Substitutions in a minibinder against a bacterial NifU-like protein

A tyrosine in a short loop of the target, a bacterial NifU-like protein, marked a site where charged residues bordered a hydrophobic patch. All structures and binding outcomes described here were computed by prediction rather than measured.

Target sequence: MALDELYQEILLDHYKHPRNKGRVENADLSVDLKNPFCGDEILLTVRFDQDKISAMAFEGHGCVISQASASLMTEKIKGLAIDEARQVIERFQRMLKREADEHSDTACSAACRHHASDEELDELNALQGVCEYPSRVKCAMLAWRSLMQALEQRKQIT

Starting binder, 91 residues: MKFKKLLKLSDRLAEAGENASEELRKEFINLARELFEDGLISEEFLEFFIYAGNGHFSEEERKKYREKFEKVDLYFLSGFENDREVALLFN

In silico complex, binder last:
């Protein structure tokens, strides 16, 4: 099975069988965000135990990309310390950033092509293909923006 | 590859939204027609792409075209190398 087919299967699996879909009972924080372009919406609920994200769940609707990204995010982030979650966020953002030359037929694809999978991102690497499509990067980032907002809100209440 | 070009135009349409030029819309629709004439997409997908090129989808229309939206979304994430591989998704 080619790597691209594996990534497609991972994303479809998370879209059809989302992990952590629902609401966290007695959540500490709730963040509701929308992507106005495609109508994607996410409600993220989070509970903290000291410096750890002890529970995380999402509800919403949207495209395959936004829903699979939310499912993958909750699976990766749940149980992590907040500092660890911030490191994952930074790695994910870095993976999705478009680099260098967009118009060269020879070298321009290298920015997306040879940022080899980041072992720390695991199945999140399945989303790397959206970097060529700015509107789809927004879909992939929606859940992560909600997490970033939740972490900022937590600073304000602690 | 023509299908990858179609998706790049789709992304530009999404970025422009209501401000998309008539030239951009025509370019997208014409490429969709070329793909249909080449036998790479079905008549149903041609109709879907023509509709997408001309405007926004209502909530009702998004339900109607849900499976087509899902297939397009999956393609954005694949690394298919040629139009024949893509035809398996869109015929």
């Amino acid at each position: 099975m080619a790597l691209d087919e594996l990534y497609q299967e991972i994303l479809l699996d998370h879209y059809k069988h989302p992990r952590n879909k629902g609401r966290v009972e007695n959540a500490d924080l709730s963040v509701d965000l929308k992507n106005p372009f495609c109508g994607d919406e996410i409600l993220l609920t989070v509970r903290f135990d000291q410096d750890k994200i002890s529970a995380m769940a999402f509800e919403g609707h949207g495209c395959v990309i936004s829903q699979a990204s939310a499912s993958l995010m909750t699976e990766k982030i749940k149980g992590l310390a907040i500092d660890e979650a911030r490191q994952v966020i930074e790695r994910f953002q870095r993976m999705l950033k478009r680099e260098a030359d967009e118009h060269s037929d020879t070298a321009c694809s290298a920015a997306c092509r040879h940022h080899a999978s980041d072992e720390e991102l695991d199945e999140l690497n399945a989303l790397q293909g959206v970097c060529e499509y700015p509107s789809r990067v927004k879909c992939a980032m929606l859940a992560w923006r909600s997490l970033m907002q939740a972490l900022e809100q937590r600073k304000q209440i602690t | 590859m023509k299908f990858k070009k179609l998706l790049k135009l789709s992304d530009r349409l999404a970025e422009a939204g209501e401000n998309a030029s008539e030239e951009l819309r025509k370019e997208f629709i014409n490429l969709a027609r070329e793909l249909f004439e080449d036998g790479l997409i079905s008549e149903e997908f041609l109709e879907f792409f023509i509709y997408a090129g001309n405007g926004h989808f209502s909530e009702e229309e998004r339900k109607k075209y849900r499976e087509k939206f899902e297939k397009v979304d999956l393609y954005f994430l694949s690394g298919f190398e040629n139009d024949r591989e893509v035809a398996l998704l869109f015929n």

Binder helix 1 lay along that tyrosine, Y133, and its polar neighbours, while helix 4 covered target L11, V64, I65 and V130. Each design altered the best binder so far, called the working design.

1. F80P replaced a loop residue that grazed target Q8. It likely left complex formation unaffected and was not kept. Proline made no lasting contact, suggesting that the ring had contributed little.

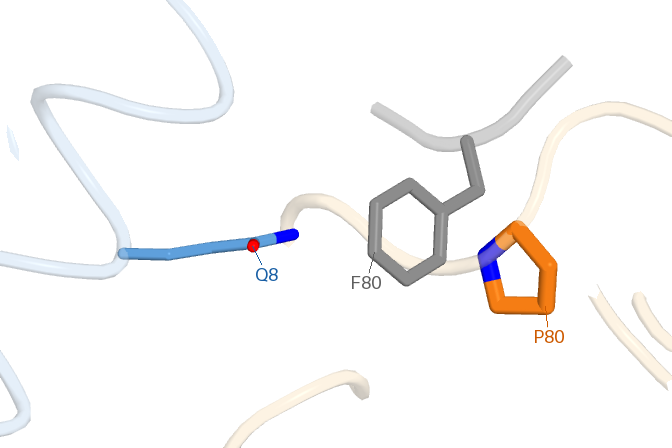
F80P beside target Q8, with the old side chain gray, the new one orange and target residues blue. The close-ups each come from a single predicted structure, whose polar contacts are dashed; the text goes by what most predictions agree on, which may be fewer bonds.

2. E85K reversed a helix 5 charge that had no stable target partner. Versus the working design, it was predicted to bind about equally well and was set aside. The lysine also found no partner.

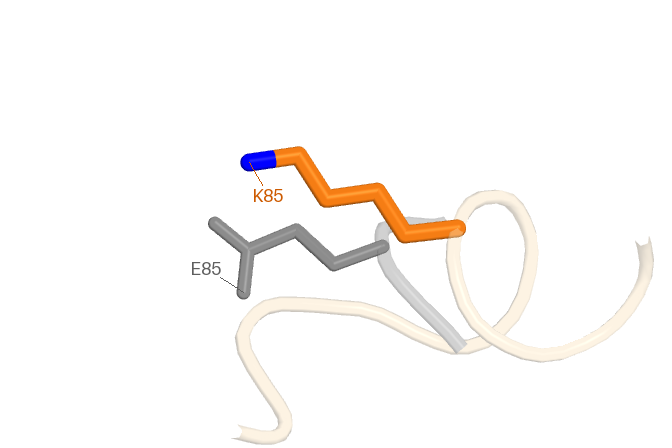
E85K, with no target residue near enough to draw.

3. Y75F, L77A and E85K came together; of the old residues, only L77 engaged the target, at L11, I65, L127 and V130. This variant was a stronger predicted binder and became the working design. A77 touched target I65 and formed a backbone-to-backbone hydrogen bond with G129, perhaps because a smaller side chain let helix 4 approach. Binder K85 now formed a salt bridge with target D4, while F75 stayed unengaged.

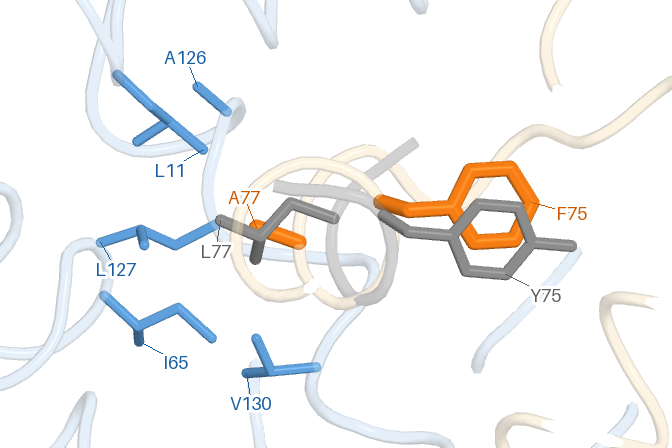
L77A and Y75F, with target L11, I65, L127 and V130.

4. A77T, G79Y and K85N changed residues touching target I65 and G129, G129 faintly, and D4 and E5, respectively. In sum, the prediction was a neutral change, not retained. T77 met target L11 and I65, and Y79 reached target D4, C112, R113, Q128 and G129, possibly offsetting the lost backbone bond and salt bridge.

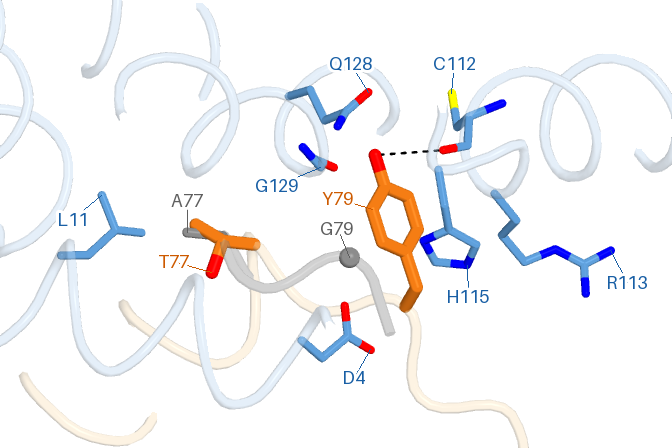
A77T and G79Y, with target D4, L11, C112, R113 and G129.

5. S10D, E70M and A77P replaced a noncontacting serine, a glutamate against target Y15, K16 and V64, and the alanine bonded to target G129. They likely disfavored complex formation greatly and were discarded. No reliable binding arrangement emerged; proline may have distorted helix 4, although its effect was not isolated.

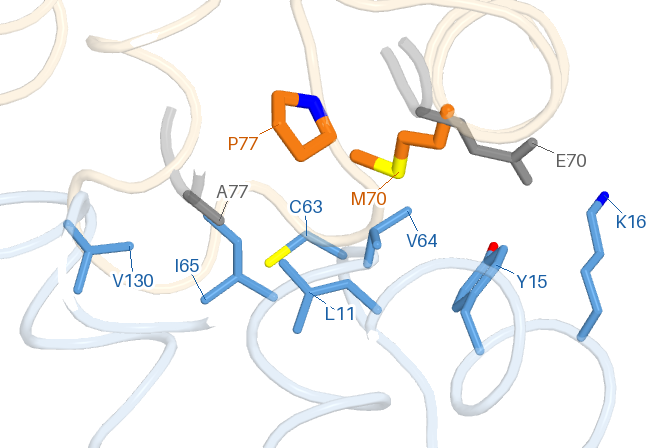
A77P and E70M overlaid on the earlier pose, with target Y15, K16, V64 and I65.

6. D11Q, F80I and L89K altered an aspartate hydrogen-bonded to target S135 and residues beside target D4 and Q8. Versus the working design, predicted binding was worse. K89 gained a hydrogen bond to target Q8, but Q11 lost the bond to the target S135 backbone, which may suit the shorter aspartate.

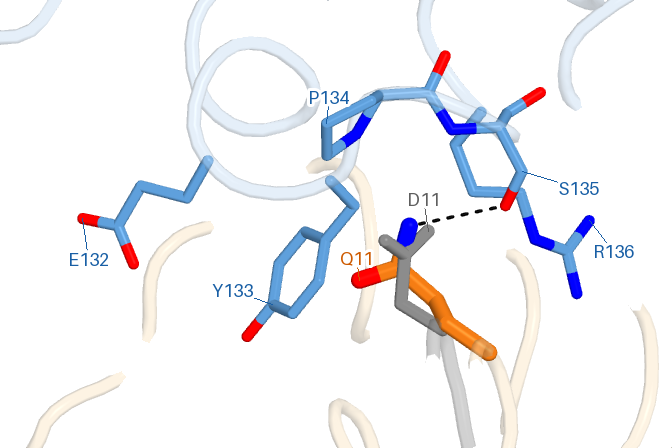
D11Q, with target Y133, S135 and R136.

7. F76I replaced a helix 4 ring resting against target Y133 and R136. The variant was a far stronger predicted binder and became the working design. Isoleucine kept both contacts and added target V130. Its branched shape probably fitted better, outweighing lost hydrogen bonds from binder K8 and D73 to the target backbone.

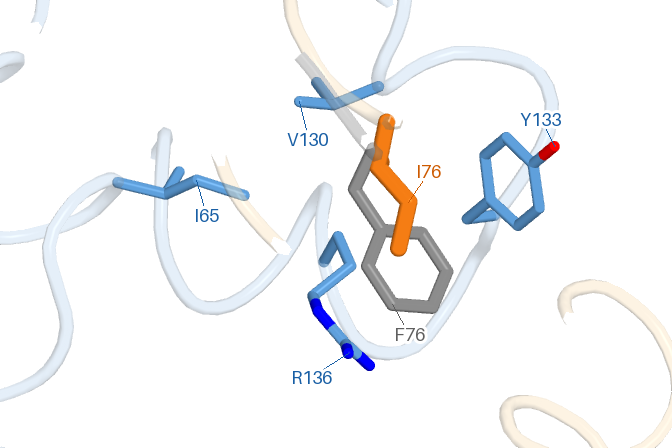
F76I among target I65, V130, Y133 and R136.

8. D73E lengthened the salt-bridge partner of target R136, while I76F and A77L restored the original residues near target V130 and G129. The predicted result was a large setback. E73 lacked the salt bridge, F76 lost target V130, and L77 traded its backbone bond for hydrophobic contacts. Given design 7, the ring probably explained part of the decline.

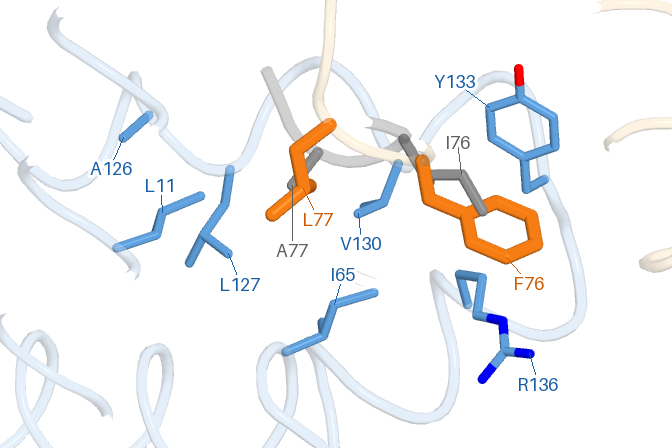
A77L and I76F, with target L11, I65, V130 and Y133.

9. K4E, E70F and I76H changed the respective partners of target E132, of Y15 and V64, and of V130, Y133 and R136. Together they likely disfavored complex formation strongly. The binder could not be placed with confidence. Repulsion from target E132 and a polar ring in a hydrophobic position were plausible causes.

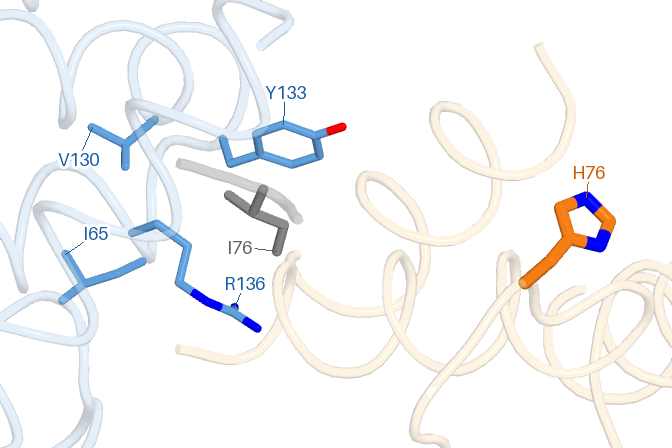
I76H overlaid on the earlier pose, with target V130, Y133 and R136.

10. E15V, L74S and A77I replaced the salt-bridge partner of target K138, a leucine against target Q8, L11, L12 and V64, and the alanine at target G129. Modelled binding was far worse than the working design's. The salt bridge and backbone bond disappeared, and S74 retained only target Q8 and L12. Contacts from I77 to target L11 and I65 apparently could not compensate.

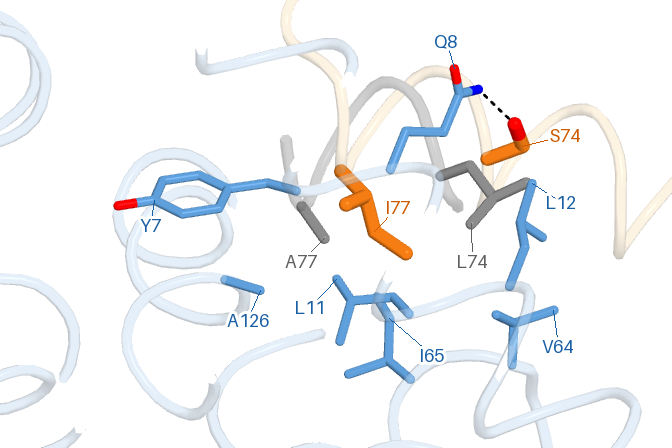
A77I and L74S, with target Q8, L11, L12 and I65.

11. D73N, F80V and E81D altered residues beside target I65 and R136, D4, and the like-charged E132, respectively. The variant was about the same in predicted binding and was not adopted. N73 hydrogen-bonded to target R136, which gained a salt bridge from binder D11, perhaps replacing the lost one. V80 still touched target D4, and D81 made no lasting contact.

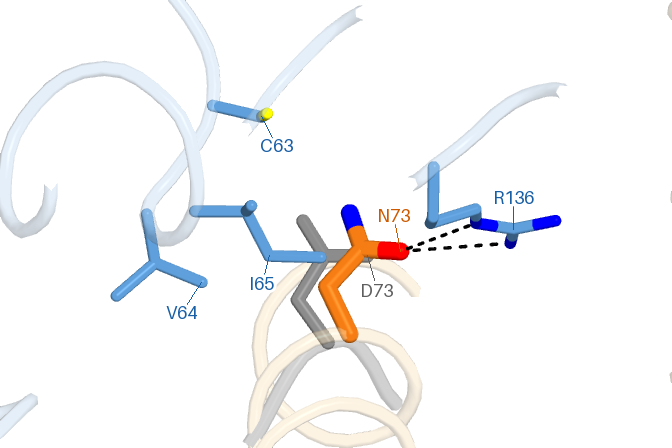
D73N, with target V64, I65 and R136.

12. K68F, D73T and K85Y replaced a noncontacting lysine and the salt-bridge partners of target R136 and of D4 and E5. Overall, this was a large predicted setback. F68 stayed unengaged, T73 lay against target V64 and I65, and Y85 against target E5. Losing charge pairing at both sites probably contributed.

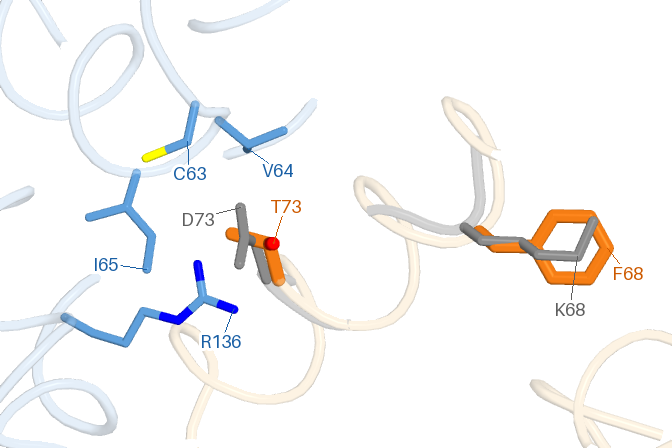
D73T and K68F, with target V64, I65 and R136.

13. D11A, E15M and L74E changed the polar partners of target S135 and K138 and the leucine over target L11 and L12. They likely disfavored complex formation severely. No dependable pose was found, plausibly because helix 1 lost polar anchors while a charge faced the hydrophobic patch.

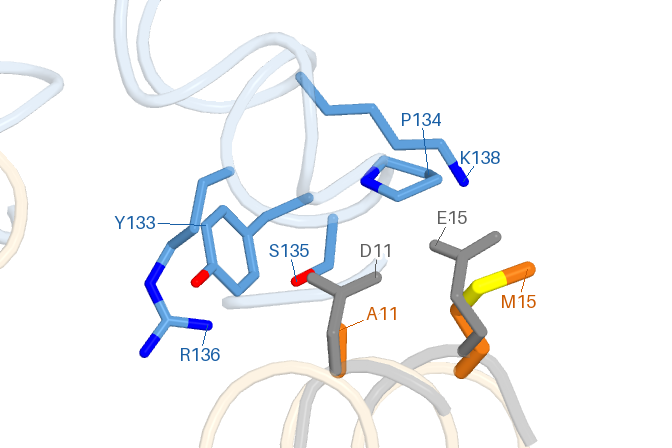
E15M and D11A overlaid on the earlier pose, with target Y133, S135 and K138.

14. K4R, L74A and F80I altered the partners of target E132, the hydrophobic patch and target D4. Against the working design, binding was expected to be worse. R4 and I80 preserved their contacts, but A74 lost target L11 and V64, suggesting that it was too small. The salt bridge to target K138 and the contact with target V130 also vanished.

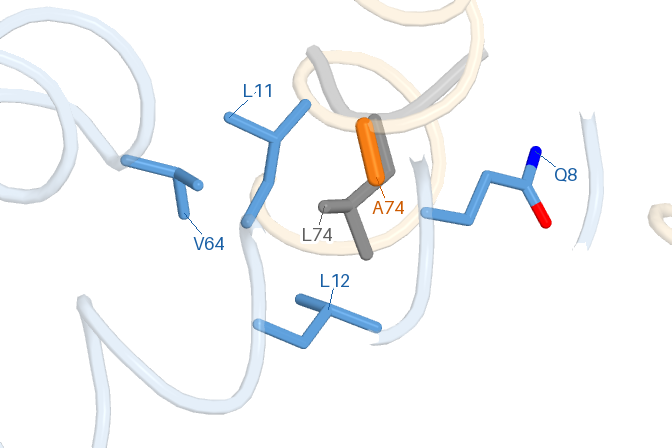
L74A, with target Q8, L11, L12 and V64.

15. L7F enlarged a helix 1 residue lying against target Y133. This variant was a weaker predicted binder than the working design. F7 still touched that tyrosine, and the mixed gains and losses elsewhere did not explain the result.

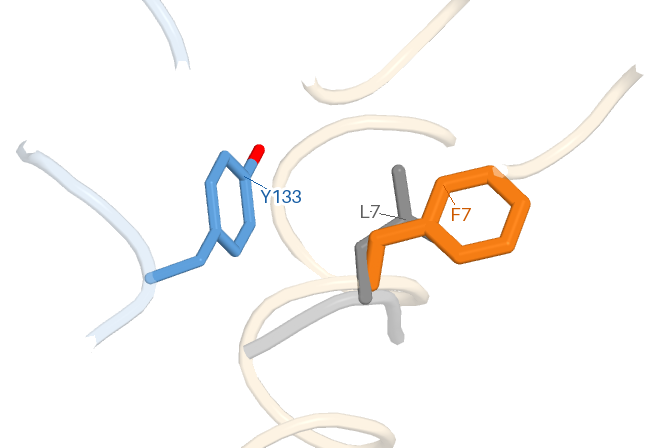
L7F beside target Y133.

16. L74F, F75L and A77L changed the leucine on the hydrophobic patch, a residue grazing target Q8, and the alanine at target G129. The computed outcome was a large setback. F74 reached target Y15, L75 was unengaged, and L77 regained its original contacts but lost the backbone bond. Binder S78 lost target D4 and Q8, suggesting that added bulk displaced the helix end.

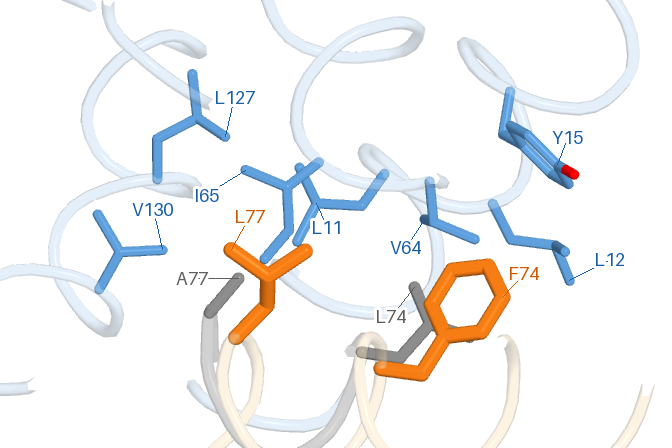
A77L and L74F, with target L11, L12, Y15, I65 and V130.

17. A14E, Y51I and E70I replaced an alanine grazing target S135, a noncontacting tyrosine, and a glutamate that touched target V64 and hydrogen-bonded to Y15. They likely favored complex formation and were kept. I70 lay against target Y15, which now hydrogen-bonded to binder R66, while binder S78 gained a backbone bond to target Q128. E14 only brushed the target and I51 stayed clear, so the helix 4 changes may have mattered most, although no substitution was isolated.

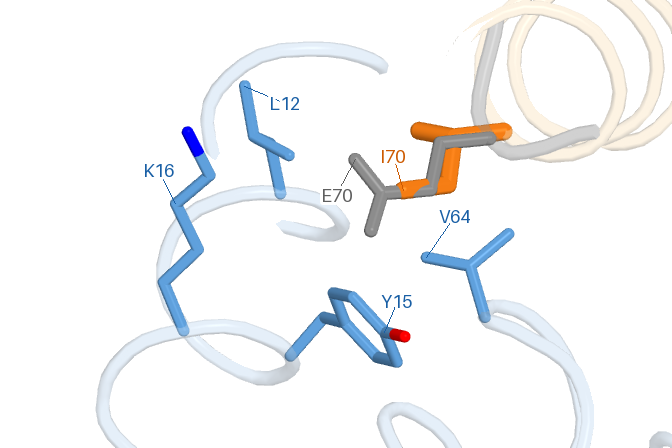
E70I, with target L12, Y15, K16 and V64.

Design 17 was the best overall, with a confidently modelled interface and far better predicted binding than the start. It carried A14E, Y51I, E70I, Y75F, F76I, L77A and E85K.

Final sequence: MKFKKLLKLSDRLEEAGENASEELRKEFINLARELFEDGLISEEFLEFFIIAGNGHFSEEERKKYREKFIKVDLFIASGFENDRKVALLFN

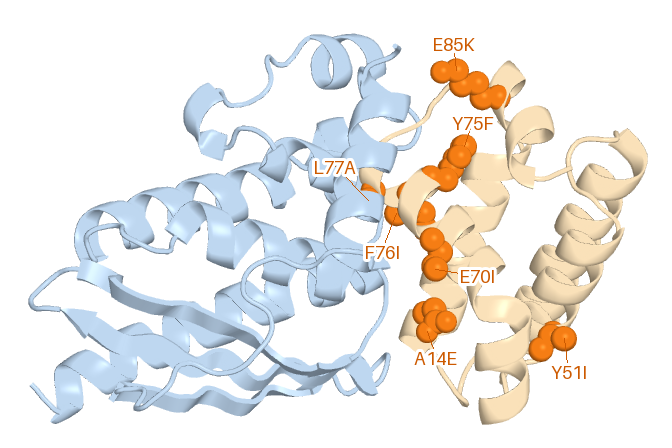
The final complex, with the target pale blue, the binder pale orange and substituted side chains as orange spheres.

The predictions favored fit over bulk along binder helix 4. The clearest case was isoleucine at 76, against target V130, Y133 and R136. Combined substitutions suggested a small residue at 77 near the target G129 backbone, leucine at 74 over target L11 and L12, and aspartate or asparagine at 73 for target R136. Isoleucine at 70, alongside binder R66, appeared to suit target Y15.

Around this core, the favored designs paired binder K4 and K8 with target E132, binder D11 with target S135, binder E15 with target K138, and binder K85 with target D4 and E5. The predictions disfavored phenylalanine at binder positions 7 and 76. They also disfavored combinations that stripped those polar pairings, replaced leucine at 74, or put leucine, isoleucine or proline at 77.